Shaping a nanobody against a BppU N-terminal domain-containing protein from Marivita

The target, possibly one domain of the full protein: MKQNDTGPALAVTLIDIDPFGGEAVVDLKSGSTVVFNMRLRGSQVKKVDRAASVITNSALGEVEYRWSASDTDTPGRYEGEFEVTFADGAVLTYPREGYIPIPIGDDIG

The starting nanobody: QVQLQESGGGLVQPGGSLRLSCAASGSLSSGTSVGWYRQPPGKQREWVATIASRGVLIYADSVKGRFAISRDNAKNTVYLQMNDLKPEDTAVYYCNAEDDDYESWGQGTQVTVSS

Co-folded model of the target and the binder:
């Protein structure tokens, strides 16, 4: 995506791995909330800090984060993650290891 | 640093399907993200889909609902299942593996969607 872009939304499907190595979508069930975190690679400062995200299909683990212009105003290689708080209070981060790579390129204006 | 090899490209009619494979020469770490990119004739390379580590699937709007990315950890291979192919899907398709320490690209496989 390019600097200052606010579309399209970051739309993702969250997946877990079962003990036998199988992959399944995360059933978010009712009452869950999701936030998005993003930082520039190597930075300790979050560019996006626990920003509210939309659950678009809870049974199928589908969520999206809608960009603001301030999220994308600086080019770089960013790392993102979604944090789910379930109705029972459990908090899990996706992906469970690593990160979502989010490259924001220069805007040649 | 792992080497990536794409395969599965070819000529297909509109509405058809293909499955691309991206085989890694060594183990991909659990934190490695794998993406598919494509370069249409005369255009810049564009992102298609990503499996971020082992927990997040992401698709470009133009392929959502038609393409499915998956990972077979036992084979160190990532797949792109392409259904309902359209002429605008014609491109050289590349896979990419990325983490904090490195980025690797495959050589590409040609997909042509034509009557």
């Amino acid at each position: 995506m390019k600097q200052n872009d606010t579309g399209p939304a970051l739309a993702v499907t969250l997946i877990d791995i079962d003990p036998f190595g199988g992959e399944a979508v995360v059933d978010l069930k009712s009452g869950s909330t999701v936030v998005f975190n993003m930082r520039l690679r190597g930075s300790q400062v979050k560019k996006v800090d626990r920003a509210a995200s939309v659950i678009t299909n809870s049974a199928l683990g589908e969520v999206e984060y809608r960009w603001s212009a301030s999220d994308t105003d600086t080019p770089g290689r960013y790392e993102g993650e979604f944090e789910v708080t379930f109705a029972d209070g459990a908090v899990l981060t996706y992906p469970r290891e690593g990160y979502i790579p989010i490259p924001i390129g220069d805007d040649i204006g | 640093q792992v080497q990536l090899q794409e395969s599965g490209g070819g000529l297909v009619q509109p509405g058809g399907s293909l499955r691309l494979s991206c085989a890694a020469s060594g183990s991909l770490s659990s934190g490695t993200s794998v993406g598919w990119y494509r370069q249409p004739p005369g255009k810049q390379r564009e992102w298609v889909a990503t499996i971020a580590s082992r927990g997040v699937l992401i698709y470009a709007d133009s392929v959502k609902g038609r393409f499915a990315i998956s990972r077979d950890n036992a084979k160190n291979t990532v797949y792109l299942q392409m259904n309902d192919l359209k002429p605008e899907d014609t491109a050289v398709y590349y896979c990419n593996a990325e983490d904090d320490d490195y980025e690797s690209w495959g050589q590409g496989t040609q997909v042509t969607v034509s009557s």

The site includes a target strand running from Leu10 to Ile17, a hydrophobic patch around Val12, Tyr94 and Ile100, the loop from Pro95 to Tyr99, and the charged Arg41, Arg77 and Glu79. The binder's CDR2 pairs with the strand, CDR1 touches the loop, and CDR3 meets the charges. Numbering is sequential along each chain, and every swap is in the binder.

All structures here are modeled, and their effects on binding are estimates that no experiment has tested. Each step builds on the best design so far and is judged against it.

In CDR3, Asp99 only grazes target Arg41 and Tyr99. Is Asp99Asn predicted to gain affinity?

Result: Yes, modeled affinity improves, and the swap stays. Asn99 lightly touches target Tyr99. Losing a negative charge among acidic binder neighbors may help, though the contacts show no clear cause.

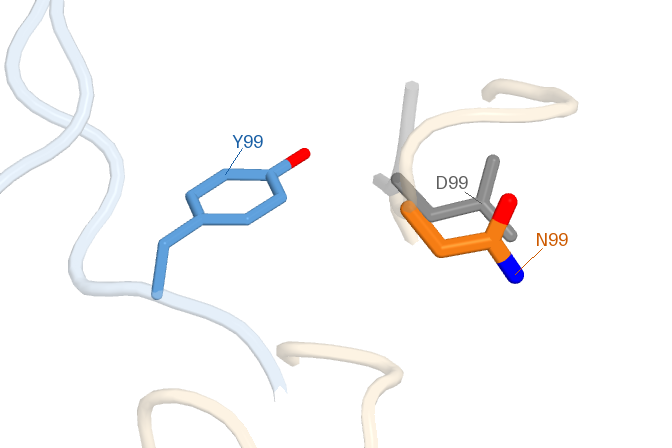
Asp99Asn near target Tyr99, with the old side chain gray, the new one orange and target residues blue. Throughout, dashed lines are the polar contacts of just the one model drawn; only those that persist from model to model count as bonds in the text.

In CDR2, Ala52 rests on target Ile100, Arg54 lies against Ile17, and Gly55 pairs its backbone with Ile15. With Ala52Ser/Arg54Gly/Gly55Leu, would the complex be more or less stable?

Result: Far more stable, by prediction, and all three carry forward. The pose shifts, and CDR2 slides by one residue. Gly54 now pairs with target Ile15, Ser52 meets Pro95, and Leu55 nestles among Val12, Leu14, Tyr94 and Ile100. Binder Trp47 also gains hydrophobic contacts. Burying more nonpolar surface plausibly helps, but this step cannot divide the credit.

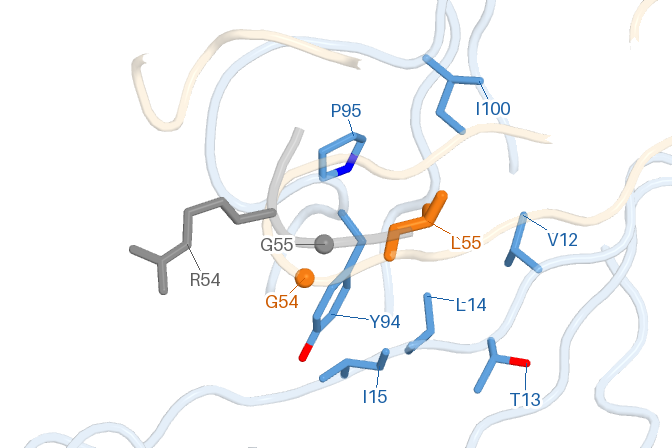
Gly55Leu and Arg54Gly with target Val12 to Ile15, Tyr94, Pro95 and Ile100.

Ser52 now touches target Pro95, while Gly54 bonds to the Ile15 backbone. Does Ser52Ala/Gly54Arg improve binding?

Result: No, predicted binding is far worse. The pose moves, returning Ala52 to target Ile100 and Arg54 to Ile17, with a salt bridge to Glu23. Even that charge pair apparently cannot offset disturbing the loop.

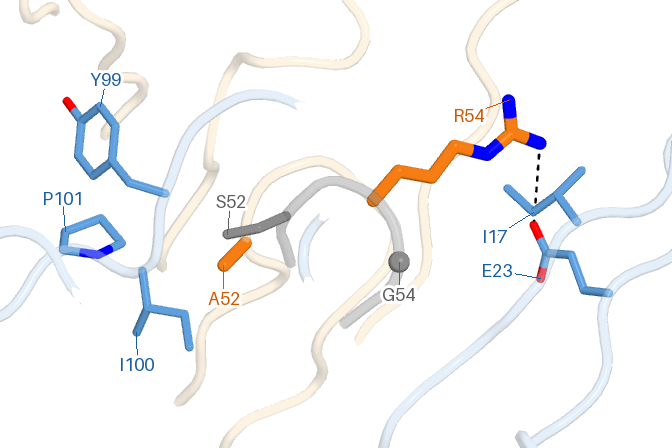
Gly54Arg and Ser52Ala near target Ile17, Glu23 and Ile100, with the old binder laid onto the new pose.

Ser33, in CDR1, hydrogen-bonds to the backbone of target Tyr99 and leans on Pro101, while Tyr59, in CDR2, touches Met1 and Pro8. Is Ser33Gly/Tyr59Arg bad news for binding?

Result: Yes, modeled binding suffers badly. Gly33 has no lasting contact, and Arg59 keeps only target Pro8. The missing serine hydroxyl is a reasonable suspect, although either swap could be responsible.

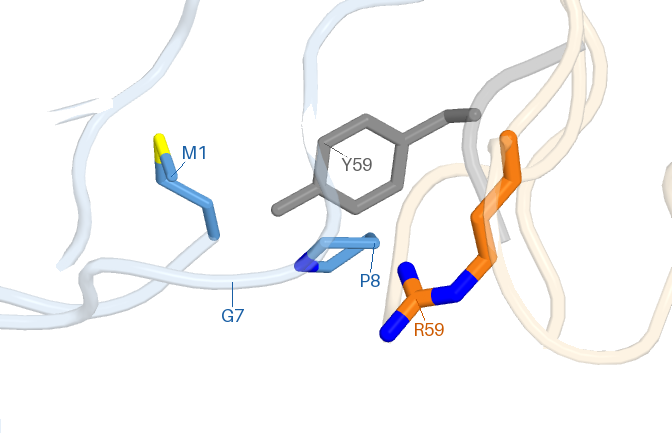
Tyr59Arg beside target Met1, Gly7 and Pro8.

Leu55 sits among target Val12, Leu14, Tyr94 and Ile100. Does Leu55Gly make a better, worse or equivalent binder?

Result: A far worse binder is predicted, with no reliable pose. Glycine has no side chain to offer the hydrophobic patch, which suggests that leucine is an anchor here.

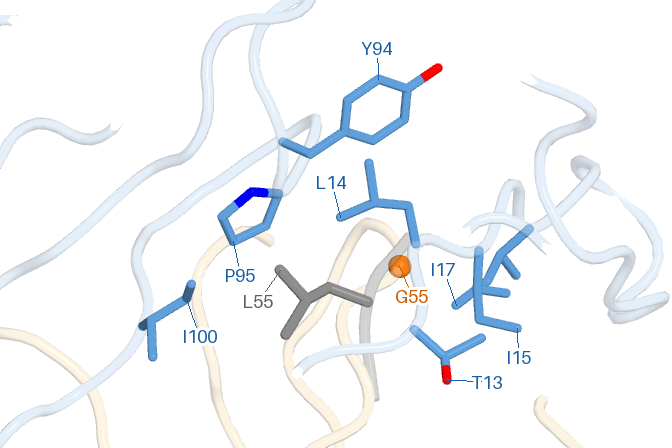
Leu55Gly with target Leu14, Tyr94, Pro95 and Ile100.

Gly54 pairs with target Ile15, and Leu55 fills the patch beside it. What happens to binding with Gly54Asp/Leu55Ser?

Result: Predicted binding deteriorates. Asp54 touches target Ile17 and lies near the like-charged Glu23. Ser55 bonds to the backbones of Ile15 and Arg96, while binder Val56 moves onto Val12 and Tyr94. That partial refilling may cushion the loss of leucine.

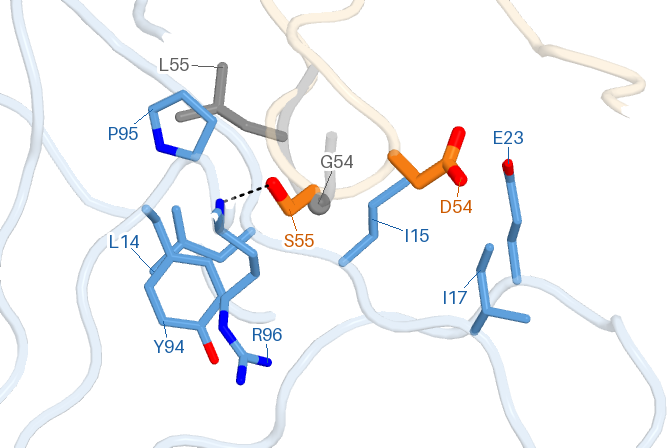
Leu55Ser and Gly54Asp with target Ile15, Ile17, Glu23, Tyr94 and Arg96.

In CDR2, Thr50 brushes target Pro101 and Leu57 covers Leu10 and Val12. In CDR3, Asp100 makes a backbone hydrogen bond to Arg41 but sits near acidic Glu79. Does Thr50Val/Leu57Ile/Asp100Gly gain affinity?

Result: No, computed affinity falls sharply. Val50 still brushes target Pro101, Ile57 adds Ile100, and Gly100 loses the Arg41 bond. Any relief from charge repulsion seems outweighed, but no single swap can be blamed.

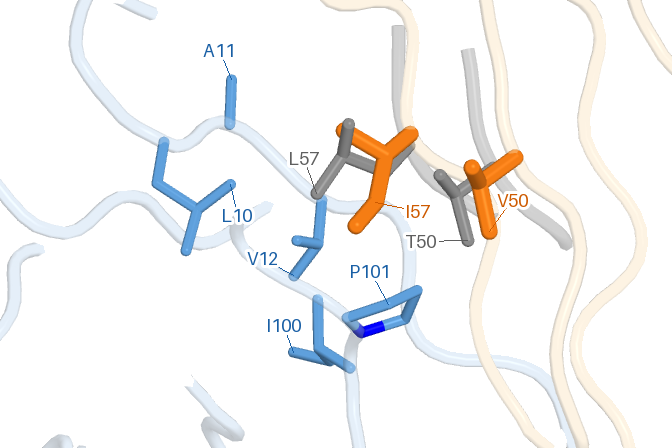
Leu57Ile and Thr50Val with target Leu10, Val12, Ile100 and Pro101.

Return to Ser52, against target Pro95. With Ser52Ala alone, would the complex be more or less stable?

Result: Much less stable in the model. Ala52 moves to target Ile100 as the pose shifts, binder Leu55 pairs with Ile15, and Val56 takes over Val12 and Ile100. With its present neighbors, serine seems to hold CDR2 in the more favorable alignment.

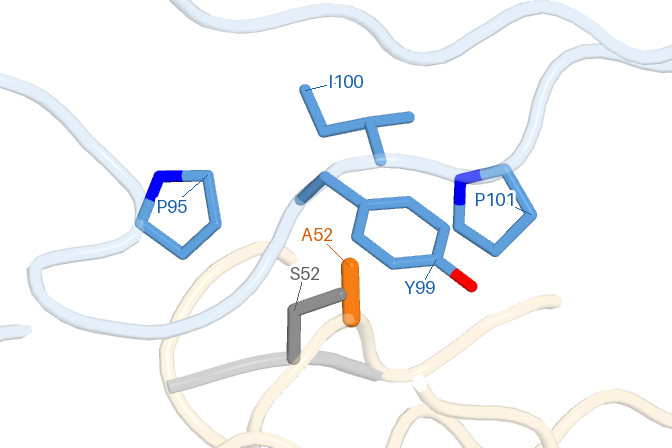
Ser52Ala with target Pro95, Tyr99, Ile100 and Pro101.

Ser33 bonds to the target Tyr99 backbone, and Leu57 lies over Leu10 and Val12. Does Ser33Trp/Leu57Tyr improve binding?

Result: No, the prediction is far worse and gives no dependable pose. One or both aromatic rings may be too large for these close-fitting spots.

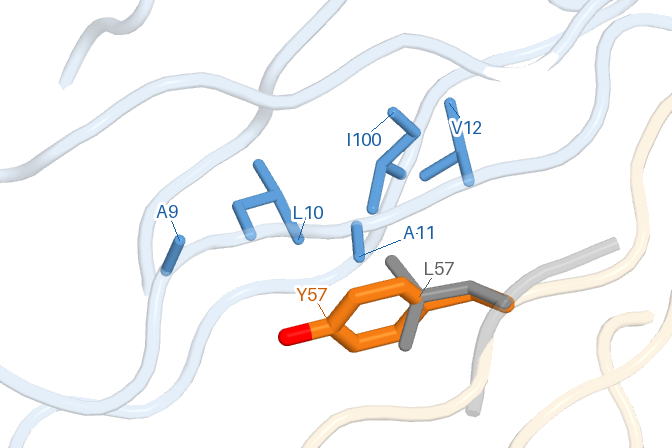
Leu57Tyr near target Leu10, Val12 and Ile100.

Gly54 pairs with target Ile15, Val56 pairs with Thr13 and touches Ile15, and Asn99 now makes backbone hydrogen bonds to Arg41 and Tyr99. Is Gly54Arg/Val56Ile/Asn99Asp bad news for binding?

Result: Yes, predicted binding drops steeply. Arg54 finds no stable partner, and Ile56 and Asp99 merely skim the target. Backbone bonds vanish at all three positions, which probably explains the loss.

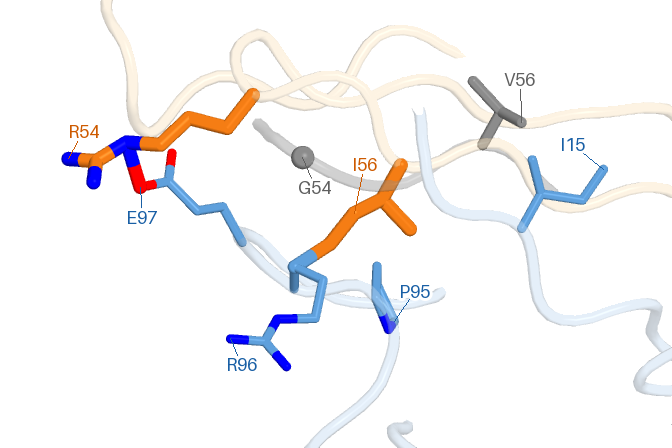
Gly54Arg and Val56Ile near target Ile15 and Pro95 to Glu97, with the old binder laid onto the new pose.

Ile58, in CDR2, makes only glancing contact with target Ala11. Is the Ile58Met binder better, worse or equivalent?

Result: Worse, by prediction. Met58 touches just as lightly, while binder Leu55 loses target Leu14. Branched isoleucine suits strands and may steady this one.

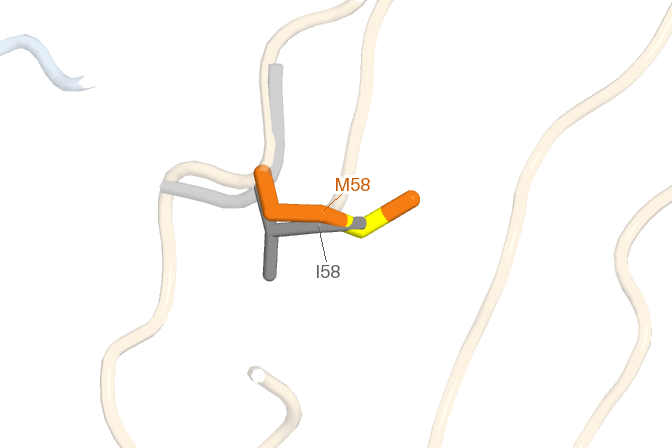
Ile58Met, with no target residue close enough to be drawn.

Stay with Ile58 and its faint touch on target Ala11. What happens to binding with Ile58Arg?

Result: Modeled binding deteriorates greatly. Arg58 gains a backbone bond with target Ala11, while binder Trp47 leaves Ile100 and Ile102. Again, a flexible side chain may support the strand less well.

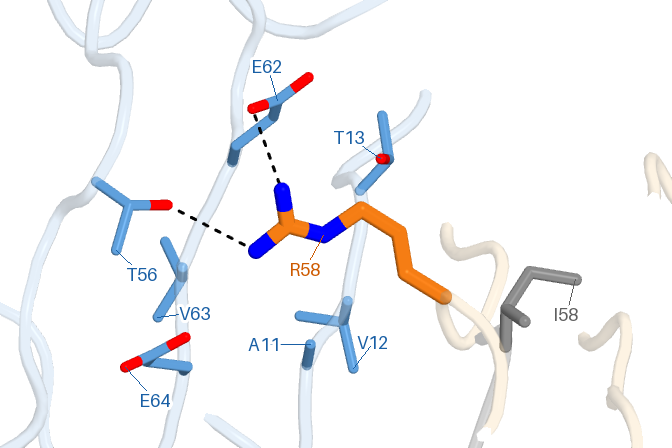
Ile58Arg with target Ala11 to Thr13, Thr56 and Glu62 to Glu64.

Ser33 sits on target Pro101, bonded to the Tyr99 backbone. Is Ser33Thr a gain-of-affinity swap?

Result: No, it reduces predicted affinity. Thr33 keeps both contacts and binder Arg71 gains a salt bridge to target Glu23, but binder Ser30 and Leu57 lose packing on target Glu97 and Leu10, respectively. The extra methyl may nudge a snug fit.

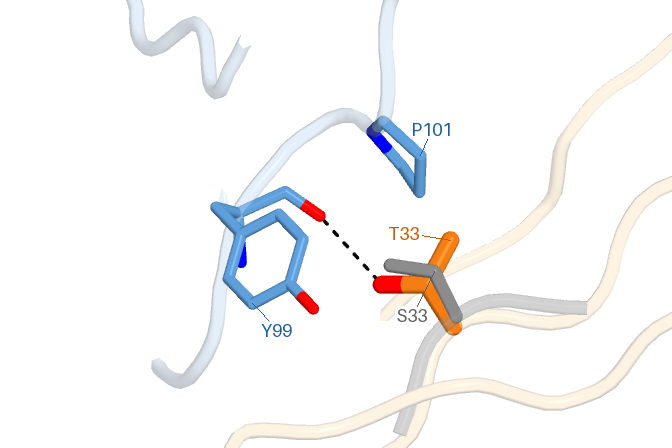
Ser33Thr with target Tyr99 and Pro101.

Gly54 pairs with target Ile15, and Asp100 bonds to Arg41 close to Glu79. Would Gly54Ile/Asp100Trp leave the complex more or less stable?

Result: Far less stable, the model suggests, and no convincing pose emerges. Branched isoleucine may strain a turn suited to glycine, though the bulky tryptophan could also be the cause.

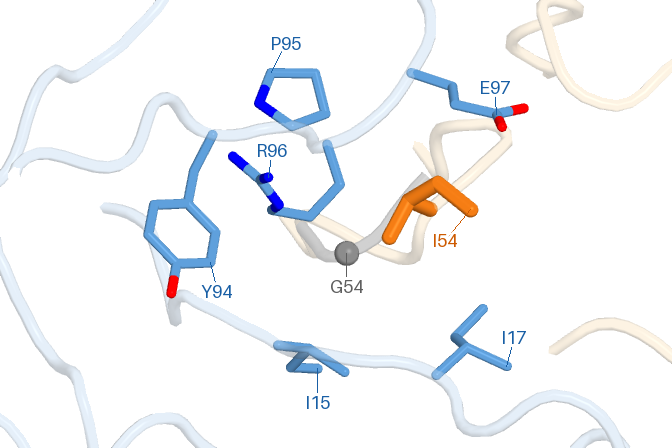
Gly54Ile near target Ile15, Ile17 and Tyr94 to Glu97.

Val56 pairs with target Thr13 and touches Ile15, while Asp101, in CDR3, scarcely reaches Arg41. Does Val56Thr/Asp101Tyr improve binding?

Result: No, it is predicted to be roughly neutral, and neither swap is kept. Thr56 preserves both contacts, probably because it shares valine's shape. Tyr101 makes no persistent contact.

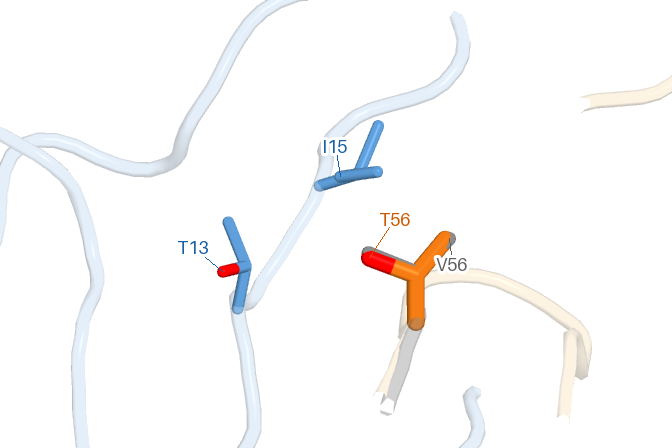
Val56Thr with target Thr13 and Ile15.

Gly54 pairs with target Ile15. In CDR3, Glu98 forms salt bridges with Arg41 and Arg77 and a hydrogen bond to Tyr99. Is Gly54Asp/Glu98Arg bad news for binding?

Result: Yes, computed binding suffers severely, with no trustworthy pose. Arg98 would face two positive charges, a likely source of repulsion, although Asp54 may contribute.

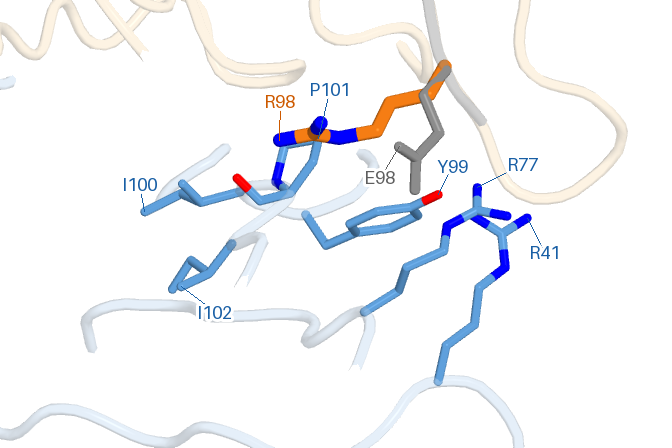
Glu98Arg near target Arg41, Arg77 and Tyr99, with the variant laid onto the earlier design's pose.

Ser52 touches target Pro95, while Ser53 bonds backbone to backbone with Arg96 and lies against Arg96 and Glu97. Does Ser52Ala/Ser53Gly give a better, worse or equivalent binder?

Result: A better binder is predicted, and both swaps are kept. CDR2 slides back to its starting alignment. Ala52 meets target Ile100, Gly53 skims Pro95, Glu97 and Tyr99, Leu55 pairs with Ile15 and touches Arg96, and Val56 fills the patch. Since Ser52Ala alone fared badly, Gly53 makes the difference, perhaps by letting the turn relax.

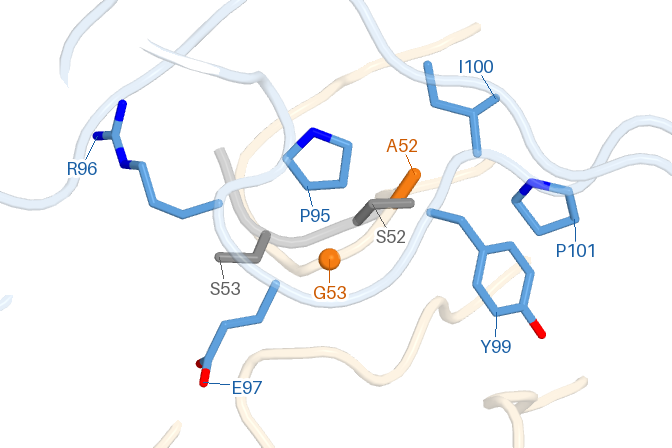
Ser53Gly and Ser52Ala with target Pro95 to Glu97 and Tyr99 to Pro101.

Gly53 lightly touches target Pro95, Glu97 and Tyr99. What happens to binding with Gly53Met?

Result: Predicted binding deteriorates sharply. Met53 gains no firm contact, binder Ala52 trades target Ile100 for Pro95, and binder Leu55 and Val56 lose Arg96 and Leu14, respectively. The turn seems to need glycine's compactness or flexibility.

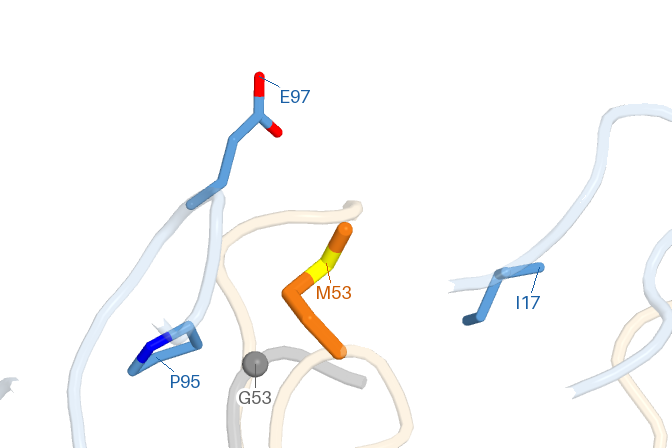
Gly53Met with target Ile17, Pro95 and Glu97.

Val34, in CDR1, has no regular target contact. Val56 sits among target Val12, Leu14, Tyr94, Pro95 and Ile100, and Asn99 bonds to Arg41 and Tyr99. Does Val34Ile/Val56Ile/Asn99Asp gain affinity?

Result: No, modeled affinity is much lower. Ile34 stays out of contact and Ile56 keeps valine's partners, but Asp99 loses both hydrogen bonds. That fits the earlier preference for asparagine, though the isoleucines may share the blame.

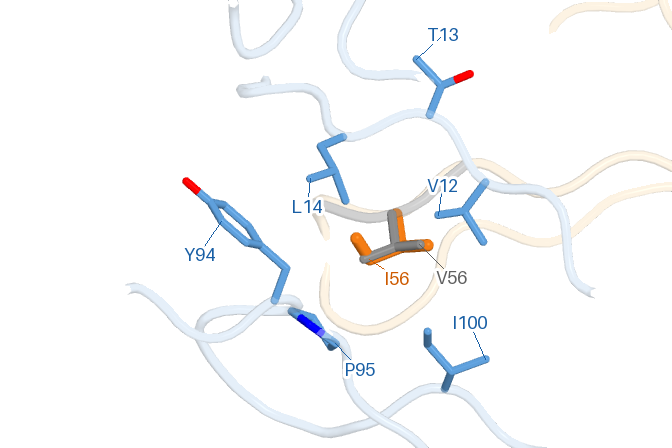
Val56Ile with target Val12, Leu14, Tyr94, Pro95 and Ile100.

The best design overall carries Ser53Gly/Arg54Gly/Gly55Leu/Asp99Asn. It is predicted to bind far better than the start, with a confidently modeled interface.

Its sequence: QVQLQESGGGLVQPGGSLRLSCAASGSLSSGTSVGWYRQPPGKQREWVATIAGGLVLIYADSVKGRFAISRDNAKNTVYLQMNDLKPEDTAVYYCNAENDDYESWGQGTQVTVSS

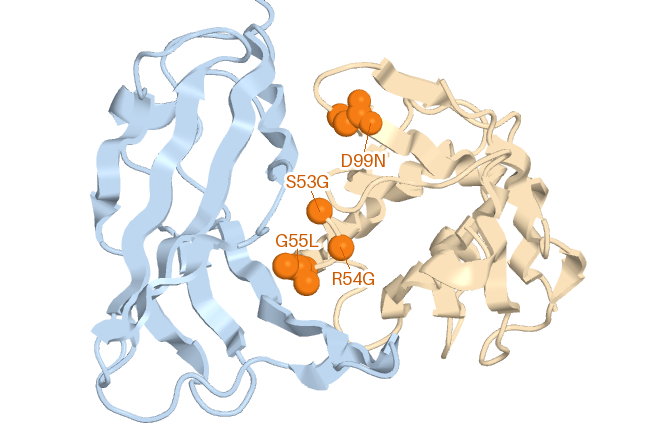
The final complex, target pale blue and binder pale orange, with side chains that differ from the start as orange spheres.

So what does this target want? The predictions favor a CDR2 that pairs with its strand, through binder Leu55 and Leu57 at target Ile15 and Thr13. They favor an aliphatic side chain in the patch around target Val12 and Tyr94, finally Val56, with Ile58 covering Leu10 and Val12. Ahead of these they favor a compact turn of Ala52, Gly53 and Gly54, although alanine pays off only alongside Gly53, and Gly54 was never changed alone.

Elsewhere they favor small, polar Ser33 against the target Tyr99 backbone, acidic Glu98 facing target Arg41 and Arg77, and neutral Asn99 beside it. They argue against bulk at binder positions 33, 53 and 54, stripping the side chain from 55, long flexible residues at 58, and probably a positive charge at 98. Because CDR2 can slide along the target, its swaps are best judged together with their neighbors.